Editing an antibody against a ferric uptake regulator

The target is a ferric uptake regulator family protein from Priestia.

Target sequence: MTQEDYLFYLRKKNYTITSQRKILINYFYNNREKAVSAKKIISNLKKTNKKISFDTIYKNLNLFVNIQILECEKIDGEKHFNLGNPIFKG

Starting antibody Fv, numbered sequentially along each chain: VH: QVQLPESGPRLVKPSETLSLTCSVSGESLSSSIQILTWIRQHPGKGLEWIGNIFGTVFVEYSPSLKTRLTISIDTSKNQFYLRLNSATAADTAVYYCARVTFFEVGEDHYDFAISVWGQGTTVTVSS VL: DIVMTQSPLSLPVTPGEPASISCRSSQSLVSIDGDNFLDWYLQKPGQSPQLLIYLASNRASGVPDRFSGSGSGTYFTLKISRVEAEDVGVYYCMQDVQTQVTFGQGTKVEIK

The two are predicted to dock like this:
Amino acid sequence: MTQEDYLFYLRKKNYTITSQRKILINYFYNNREKAVSAKKIISNLKKTNKKISFDTIYKNLNLFVNIQILECEKIDGEKHFNLGNPIFKG
Amino acid sequence: QVQLPESGPRLVKPSETLSLTCSVSGESLSSSIQILTWIRQHPGKGLEWIGNIFGTVFVEYSPSLKTRLTISIDTSKNQFYLRLNSATAADTAVYYCARVTFFEVGEDHYDFAISVWGQGTTVTVSS
Amino acid sequence: DIVMTQSPLSLPVTPGEPASISCRSSQSLVSIDGDNFLDWYLQKPGQSPQLLIYLASNRASGVPDRFSGSGSGTYFTLKISRVEAEDVGVYYCMQDVQTQVTFGQGTKVEIK
Repeated sequence: MTQEDYLFYLRKKNYTITSQRKILINYFYNNREKAVSAKKIISNLKKTNKKISFDTIYKNLNLFVNIQILECEKIDGEKHFNLGNPIFKG
Repeated sequence: QVQLPESGPRLVKPSETLSLTCSVSGESLSSSIQILTWIRQHPGKGLEWIGNIFGTVFVEYSPSLKTRLTISIDTSKNQFYLRLNSATAADTAVYYCARVTFFEVGEDHYDFAISVWGQGTTVTVSS
Repeated sequence: DIVMTQSPLSLPVTPGEPASISCRSSQSLVSIDGDNFLDWYLQKPGQSPQLLIYLASNRASGVPDRFSGSGSGTYFTLKISRVEAEDVGVYYCMQDVQTQVTFGQGTKVEIK
């Protein structure tokens, strides 16, 4: 799946493609080699986009796990996120 | 500039398979453009969505056609396919290949719309 | 299944006069985030369809400002403030709120 494929899947799930959601999907698409913690995601995104709120990032992470754009696992008791493969579930 | 010429037999006999090819040019299907759709238009009538493909393997089908319908892609040939089994006279139509395009809406969000269309190919199902 | 119903189905107009086309859906077209997933297309005689309006009210690139879209929920309107000869053709509304995309029946606009 390309980045646009994930964005189209989000749209097909009846969500708006906001700038913040596009930024998040782009981040995971470019960092798909390993899972990352929420704290690291927030730290990295706030360096390049100061308008993204902490609450918005957390809400979208949970949304993306719920619709299988992301996968979530616990590593050392902390949630880590990586790009999922939603195609096989539709 | 992306172009989407459709091709295939103009006459199909009832009960046979209607098979169409969209030959994509101007961009590679192995790159970022992989959201393609089939739409048809019956004689003297309006547009009917058939189905779409994205991610090379993810297909969505019109519920009314789903049991007879296969949509697929061959990225090495830059081609997009439609197969409709058990054709009847009701499948007589102009068939369009079209591309779903990603674009910016104002400054704050984005959307998708069907914005690039092939010229259409007429298929008649008759004995 | 979302049924899209256009009115009128035929619209003869005089050049320079306004035109209005309505589109009614059997279910709300409002997304989870509050957007209206309703597009308008024009199919000129002998041509493939072309996008005019997306998200109910946004003009596509290159579409003249005499075209405007409005409405929300289940009722939408396309207006042409001053019809020109090049505006003839069949206008379609379309929803893509659900996986199944559906079109209205079309409205044929023609010059008297």

All structures and outcomes here are predicted by a model, and none has been checked by experiment.

Step 1. Q: What happens with leucine in place of heavy-chain Gly55 and lysine in place of heavy-chain Glu60, both in CDR-H2? A: The pair is predicted to bind far worse than the incumbent, which for now is the starting design. The backbone of Gly55 hydrogen-bonds to target Asp5, and Glu60 forms a salt bridge with target Lys12. The model cannot place the variant reliably. Facing one lysine with another plausibly causes repulsion, though either edit could contribute. Both are dropped.

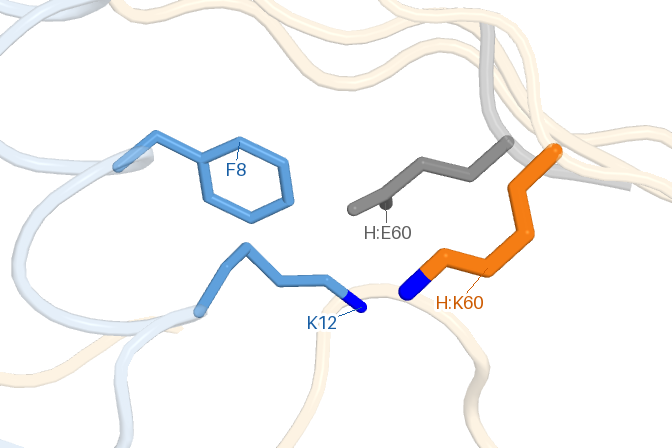
Lysine in place of heavy-chain Glu60, overlaid on the earlier pose near target Phe8 and Lys12, with the old side chain gray, the new one orange and target residues blue. These views use one predicted model apiece and draw its polar contacts as dashes; the text follows the consensus of the predictions, so the two can differ.

Step 2. Q: How do phenylalanine in place of heavy-chain Val57, in CDR-H2, and lysine in place of heavy-chain Phe102, in CDR-H3, fare? A: The modelled interaction gets weaker, so the incumbent stays. Phe57 reaches target Ile87, where valine had no lasting contact. Phe102 rests against target Glu4, Leu7, Ile17 and Lys22; lysine keeps only Glu4, adding a salt bridge there but bringing its charge close to Lys22. The new contacts probably cannot repay the lost hydrophobic packing.

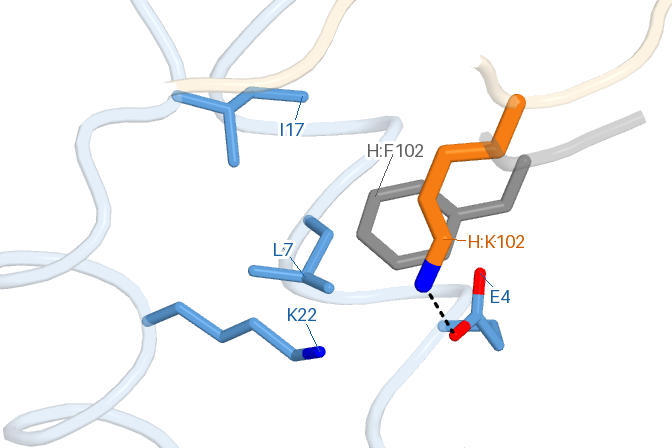
Lysine in place of heavy-chain Phe102, with target Glu4, Leu7, Ile17 and Lys22.

Step 3. Q: What about proline in place of heavy-chain Phe102, on its own? A: It is predicted to be severely damaging and is discarded. No dependable pose emerges. Proline lacks the reach to cover target Leu7 and Ile17 as the aromatic ring does, and it may also distort CDR-H3. Like lysine, it suggests that this site needs a large nonpolar side chain.

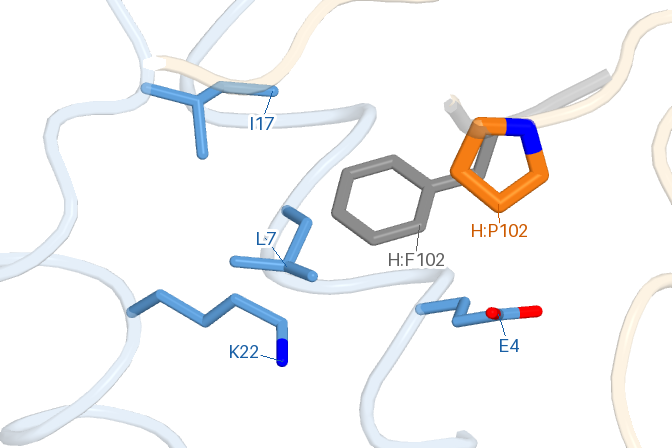
Proline in place of heavy-chain Phe102, with target Glu4, Leu7, Ile17 and Lys22.

Step 4. Q: What does leucine in place of heavy-chain Gly55 do alone? A: It is predicted to diminish binding, and the incumbent stands. The backbone hydrogen bond to target Asp5 disappears, with no steady contact to replace it. Glycine may permit a loop shape that leucine disfavors. The setback is smaller than in step 1, implying that Lys60 adds harm there.

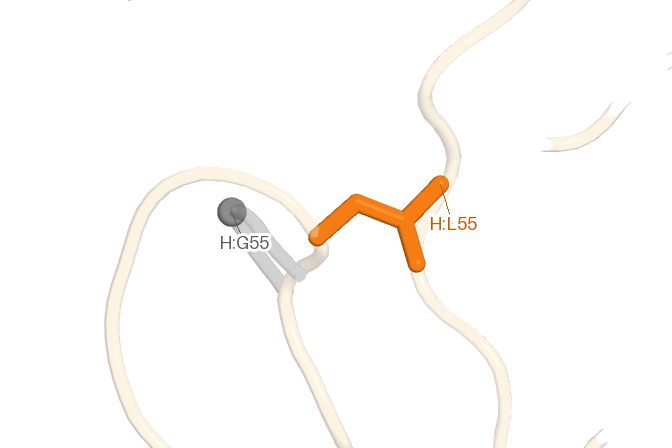
Leucine in place of heavy-chain Gly55, with the old binder overlaid on the new pose and no target residue near enough to draw.

Step 5. Q: What follows from aspartate in place of light-chain Phe37, in CDR-L1, and tyrosine in place of light-chain Asp96, in CDR-L3? A: By the model, this variant is far less likely to bind, and it is set aside. Phe37 lies against target Arg11 and Asn14, while Asp96 holds Arg11 through a salt bridge and a backbone hydrogen bond. The variant's pose is uncertain. Exchanging the positions of ring and acid apparently fails to recreate the arginine's surroundings.

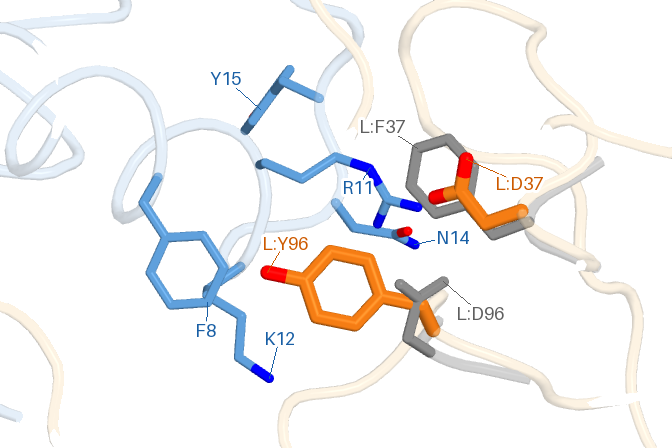
Aspartate in place of light-chain Phe37 and tyrosine in place of light-chain Asp96, overlaid on the earlier pose near target Arg11 and Asn14.

Step 6. Q: How does the design respond to tryptophan in place of heavy-chain Phe112, in CDR-H3, and glutamine in place of light-chain Ser31, in CDR-L1? A: Predicted binding falls sharply, and neither edit is kept. Phe112 nestles among target Leu7, Phe8, Arg11 and Ile17, and Ser31 touches target Asn14. Both replacements are bulkier, so crowding is plausible, but without a trustworthy pose the cause stays unclear.

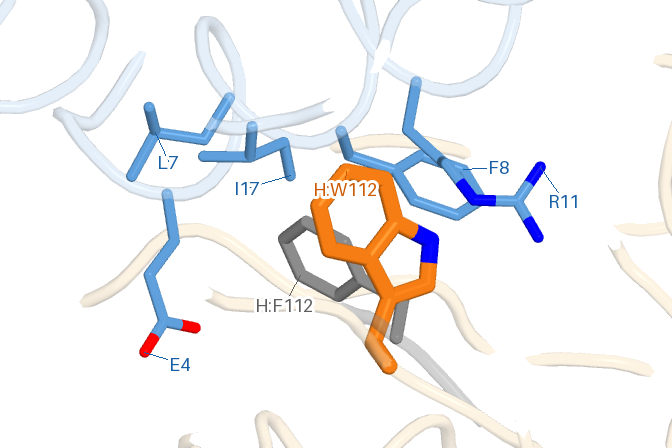
Tryptophan in place of heavy-chain Phe112, overlaid on the earlier pose near target Leu7, Phe8, Arg11 and Ile17.

Step 7. Q: What if leucine in place of heavy-chain Gly55 comes with methionine in place of light-chain Ile32, in CDR-L1? A: The variant is predicted to bind worse, leaving the incumbent unchanged. Met32 preserves isoleucine's backbone hydrogen bond to target Asn14 and its packing against Asn14 and Tyr15. Leu55 now touches target Met1, Asp5 and Phe88, but the hydrogen bond to Asp5 is again missing, and heavy-chain Phe54 also loses Asp5. Given step 4, leucine is the likelier cause.

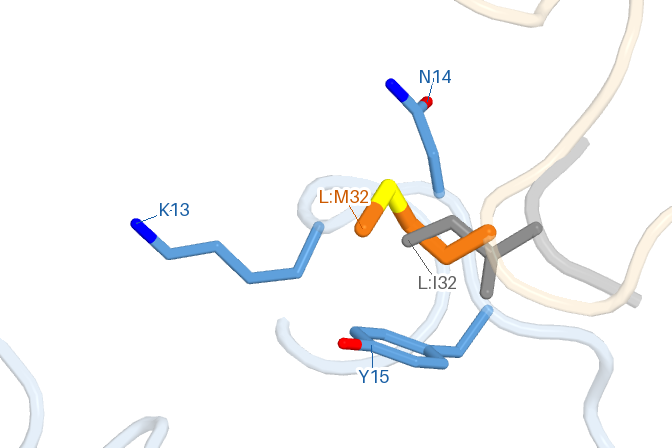
Methionine in place of light-chain Ile32, with target Lys13, Asn14 and Tyr15.

Step 8. Q: What comes of tyrosine in place of light-chain Phe37 and isoleucine in place of light-chain Val97, in CDR-L3? A: Together they are predicted to be highly damaging, and both are dropped. Phe37 sits against target Arg11 and Asn14, and Val97 only grazes Asn14. The model finds no convincing arrangement for the variant. An extra hydroxyl and an extra carbon are small additions, so space around Asn14 may be tight, though neither edit is tested separately.

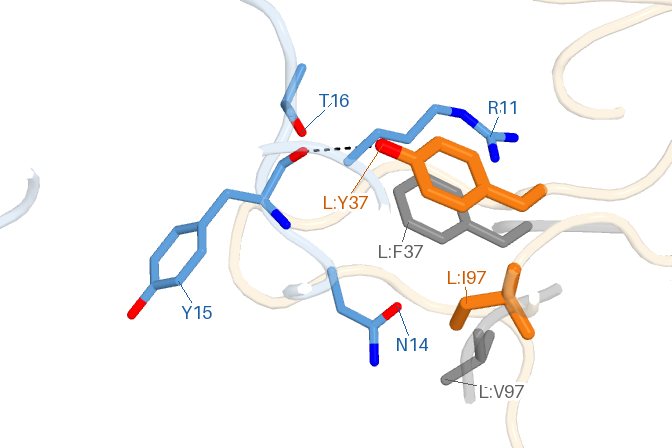
Tyrosine in place of light-chain Phe37 and isoleucine in place of light-chain Val97, with target Arg11 and Asn14.

Step 9. Q: What is the effect of proline in place of heavy-chain Phe112? A: The modelled interaction gets much weaker, so phenylalanine stays. Proline still meets target Phe8 and Arg11 but no longer reaches Leu7 or Ile17, and heavy-chain Phe102 loses touch with target Lys22. The smaller ring probably leaves the hydrophobic patch underfilled, and its constrained backbone may disturb the loop.

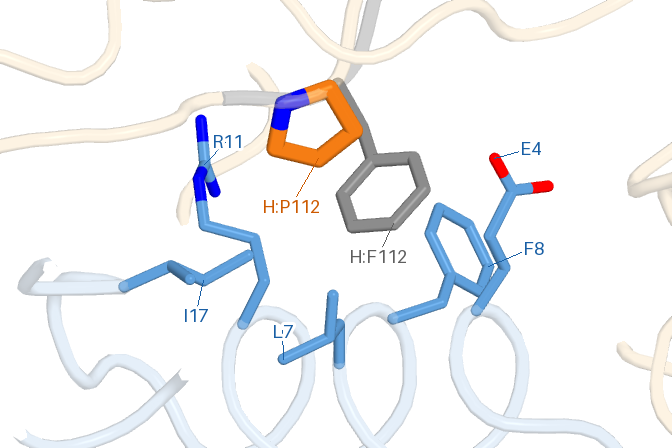
Proline in place of heavy-chain Phe112, with target Leu7, Phe8, Arg11 and Ile17.

Step 10. Q: How do tyrosine in place of heavy-chain Ile35, in CDR-H1, and leucine in place of heavy-chain Val57 work out? A: They are predicted to be tolerated, with no clear gain, and the incumbent stays. Tyr35 keeps isoleucine's contact with target Phe8, leans on Glu4, and hydrogen-bonds to Glu4 and Asp5. Leu57, like valine, makes no stable contact, while heavy-chain Phe58 picks up target Phe88. However, the heavy chain loses Gly55's hydrogen bond to Asp5 and Glu60's salt bridge to Lys12, so gains and losses seem to cancel.

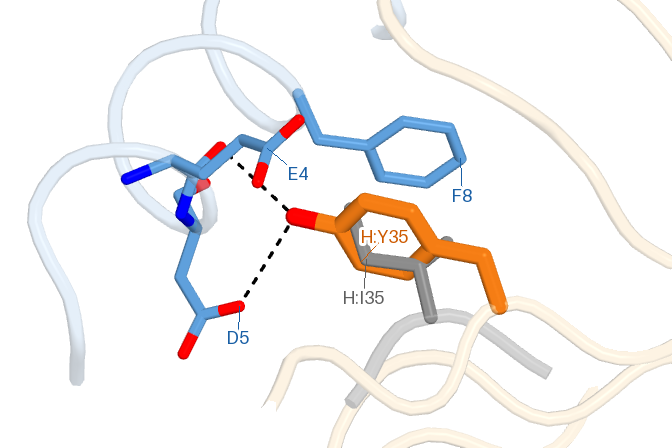
Tyrosine in place of heavy-chain Ile35, with target Glu4, Asp5 and Phe8.

Step 11. Q: What happens with glutamate in place of heavy-chain His109, in CDR-H3? A: This edit is predicted to boost binding, and the variant becomes the incumbent. Histidine lies against target Thr16 and Thr18, whereas glutamate touches only Thr16, so the contacts do not explain the gain. An acid might suit a target so rich in lysine and arginine, but no new salt bridge appears.

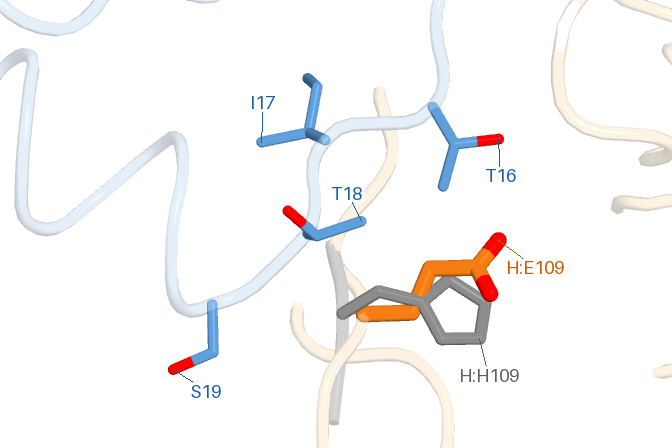
Glutamate in place of heavy-chain His109, with target Thr16, Ile17, Thr18 and Ser19.

Step 12. Q: What do asparagine in place of light-chain Ser31 and phenylalanine in place of light-chain Ile32 bring? A: The modelled interaction gets stronger, and both join Glu109 in the new incumbent. Serine only brushes target Asn14 and Thr16 in the previous incumbent, while asparagine packs against Asn14 and hydrogen-bonds to Thr16. Phe32 retains the backbone hydrogen bond to Asn14 and the packing on Asn14 and Tyr15. The added polar bond and broader ring could each help grip this target loop, so the credit belongs to the pair.

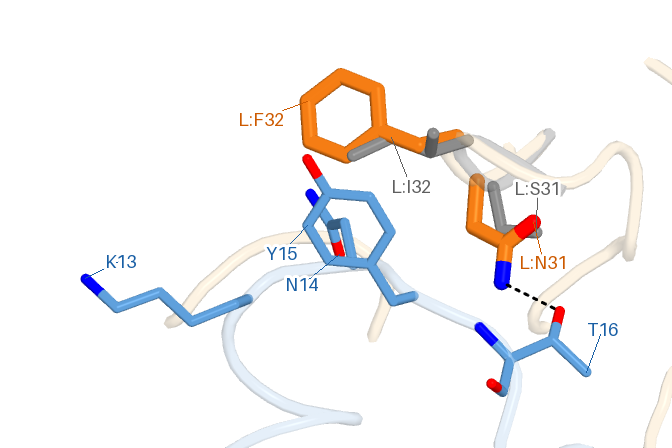
Asparagine in place of light-chain Ser31 and phenylalanine in place of light-chain Ile32, with target Asn14, Tyr15 and Thr16.

Step 13. Q: What about serine in place of heavy-chain Thr56, in CDR-H2? A: Predicted binding is about the same, and the edit is not carried forward. Neither residue makes a lasting contact with the target, which probably explains why removing a methyl group matters so little.

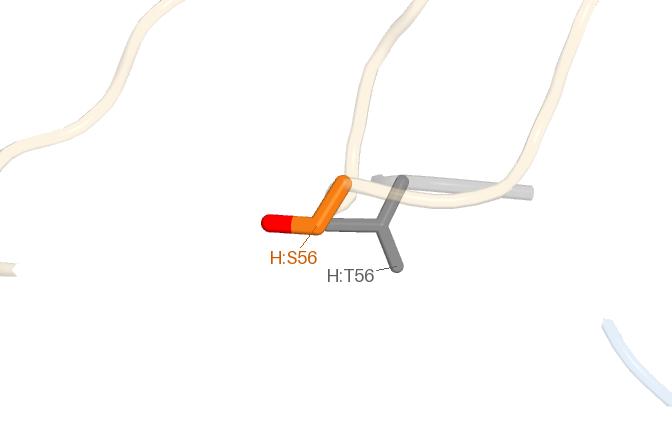
Serine in place of heavy-chain Thr56, with no target residue near enough to draw.

Step 14. Q: How do isoleucine in place of heavy-chain Phe58, in CDR-H2, and tyrosine in place of heavy-chain Phe112 fare? A: The model makes this variant much less likely to bind, and the incumbent holds. Phe58 now rests on target Met1, and Phe112 covers target Leu7, Phe8, Arg11 and Ile17. The variant has no reliable pose. Burying a hydroxyl in that largely nonpolar site could be costly, although losing the ring at 58 may also count.

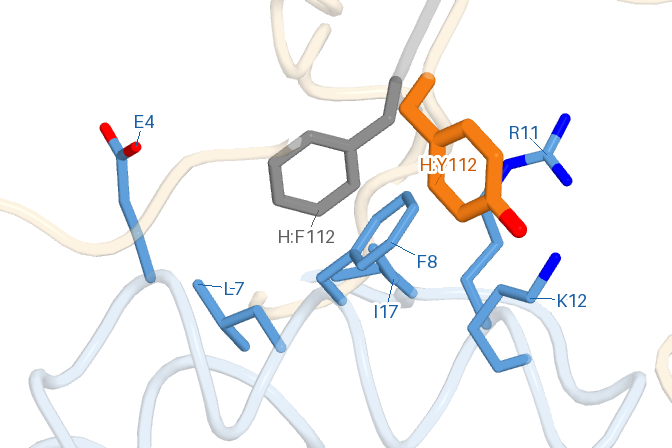
Tyrosine in place of heavy-chain Phe112, overlaid on the earlier pose near target Leu7, Phe8, Arg11 and Ile17.

Step 15. Q: What does threonine in place of heavy-chain Phe112 do? A: It is predicted to bind worse and is discarded. Threonine keeps only target Phe8, giving up Leu7, Arg11 and Ile17. Elsewhere in the heavy chain, Val57 gains target Phe88 while Phe58 loses Met1. As with proline, the side chain seems too small to fill the site.

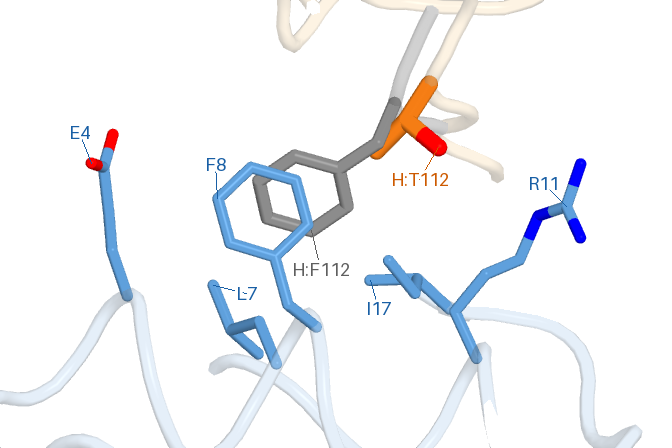
Threonine in place of heavy-chain Phe112, with target Leu7, Phe8, Arg11 and Ile17.

Step 16. Q: What follows from glutamine in place of light-chain Asp33, in CDR-L1? A: The edit is predicted to diminish binding greatly, so aspartate stays. Asp33 sits against target Thr16, hydrogen-bonds to its backbone and forms a salt bridge with target Arg21. The model cannot settle on a pose for the variant. Glutamine is neutral and longer, so it cannot make the salt bridge and may misplace the hydrogen bond.

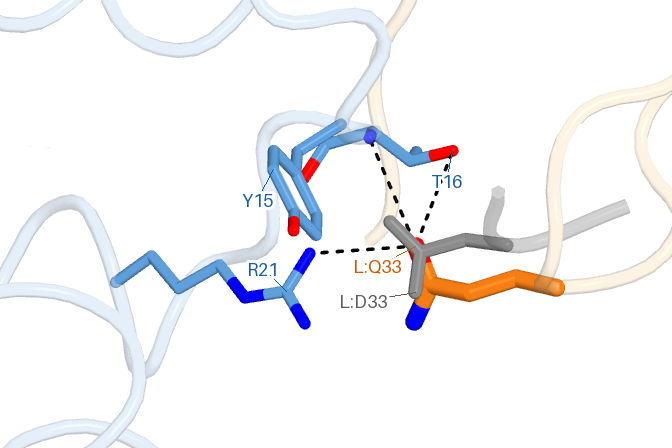
Glutamine in place of light-chain Asp33, with target Tyr15, Thr16 and Arg21.

Step 17. Q: What if isoleucine in place of heavy-chain Val100, in CDR-H3, accompanies tyrosine in place of heavy-chain Phe112? A: The modelled interaction weakens greatly, and neither edit is kept. Ile100 loses valine's faint touch on target Phe8, and Tyr112 keeps Phe8, Arg11 and Ile17 but not Leu7. Heavy-chain Phe54, Gly55 and Phe102 lose their contacts with target Tyr9, Asp5 and Leu7, respectively. New contacts from heavy-chain Tyr110 to target Thr18 and light-chain Asp33 to Thr16 apparently cannot compensate. Tyr112, shared with step 14, is suspect but never isolated.

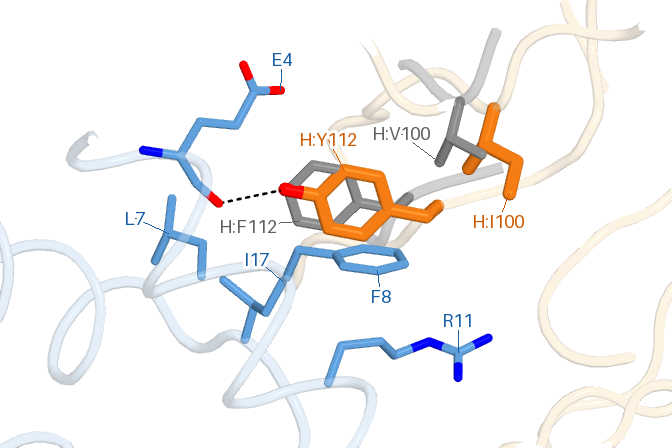
Isoleucine in place of heavy-chain Val100 and tyrosine in place of heavy-chain Phe112, with target Leu7, Phe8, Arg11 and Ile17.

Step 18. Q: What comes of serine in place of heavy-chain Thr56 with leucine in place of heavy-chain Glu60? A: The pair is predicted to be very damaging, and the incumbent remains. Thr56 has no steady partner, but Glu60 pairs with target Lys12, which leucine cannot do. The variant's placement is uncertain. Since Ser56 alone is tolerated in step 13, replacing the acid is the probable cause.

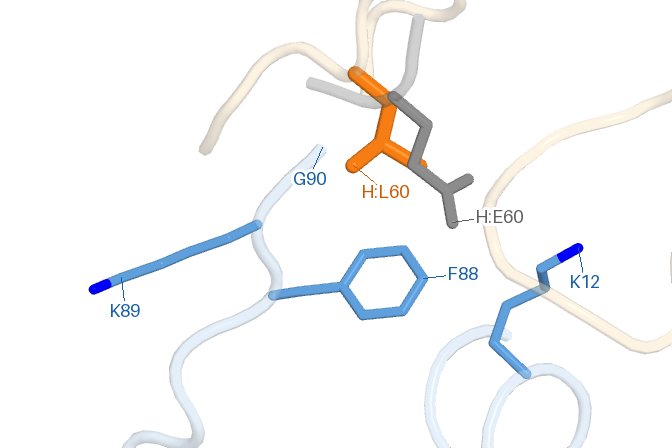
Leucine in place of heavy-chain Glu60, with target Lys12, Phe88, Lys89 and Gly90.

The best design is the incumbent from step 12, carrying heavy-chain Glu109 and light-chain Asn31 and Phe32. It is predicted to bind far better than the start, with a confidently modelled interface.

Final sequence: VH: QVQLPESGPRLVKPSETLSLTCSVSGESLSSSIQILTWIRQHPGKGLEWIGNIFGTVFVEYSPSLKTRLTISIDTSKNQFYLRLNSATAADTAVYYCARVTFFEVGEDEYDFAISVWGQGTTVTVSS VL: DIVMTQSPLSLPVTPGEPASISCRSSQSLVNFDGDNFLDWYLQKPGQSPQLLIYLASNRASGVPDRFSGSGSGTYFTLKISRVEAEDVGVYYCMQDVQTQVTFGQGTKVEIK

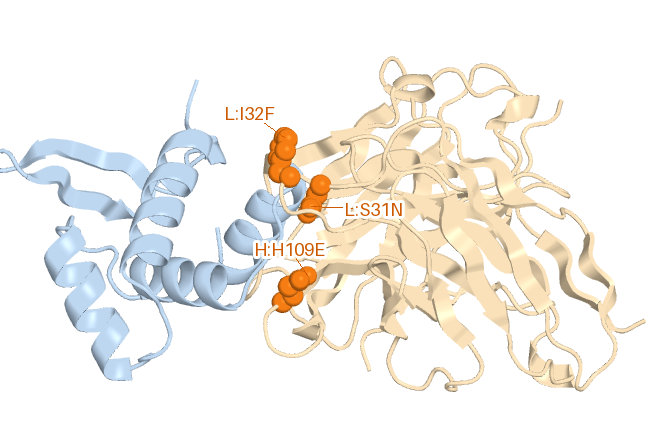
The final complex, with the target pale blue, the binder pale orange and side chains that differ from the start as orange spheres.

What does this target want from a binder? The predictions favor phenylalanine at heavy-chain 102 and 112, covering target Leu7 and Ile17, with Phe112 also against Phe8. They favor acids facing the target's positive charges: heavy-chain Glu60 at Lys12, light-chain Asp33 at Arg21, and heavy-chain Asp111 and light-chain Asp96 at Arg11. Along the target loop from Asn14 to Thr18, they favor light-chain Asn31 and Phe32 together, light-chain Phe37 and heavy-chain Glu109. Backbone hydrogen bonds from heavy-chain Asp108 and Tyr110 to target Ser19 and Ile17 persist from start to finish, though those positions are never edited.

The predictions argue against removing the acid at heavy-chain 60 or light-chain 33, putting leucine at heavy-chain 55, or shrinking either central phenylalanine. Larger rings at heavy-chain 112 and replacements for light-chain Phe37 also fare poorly, although only in paired edits. Extra contacts alone do not ensure better predicted binding, especially when existing packing or charge pairs are lost.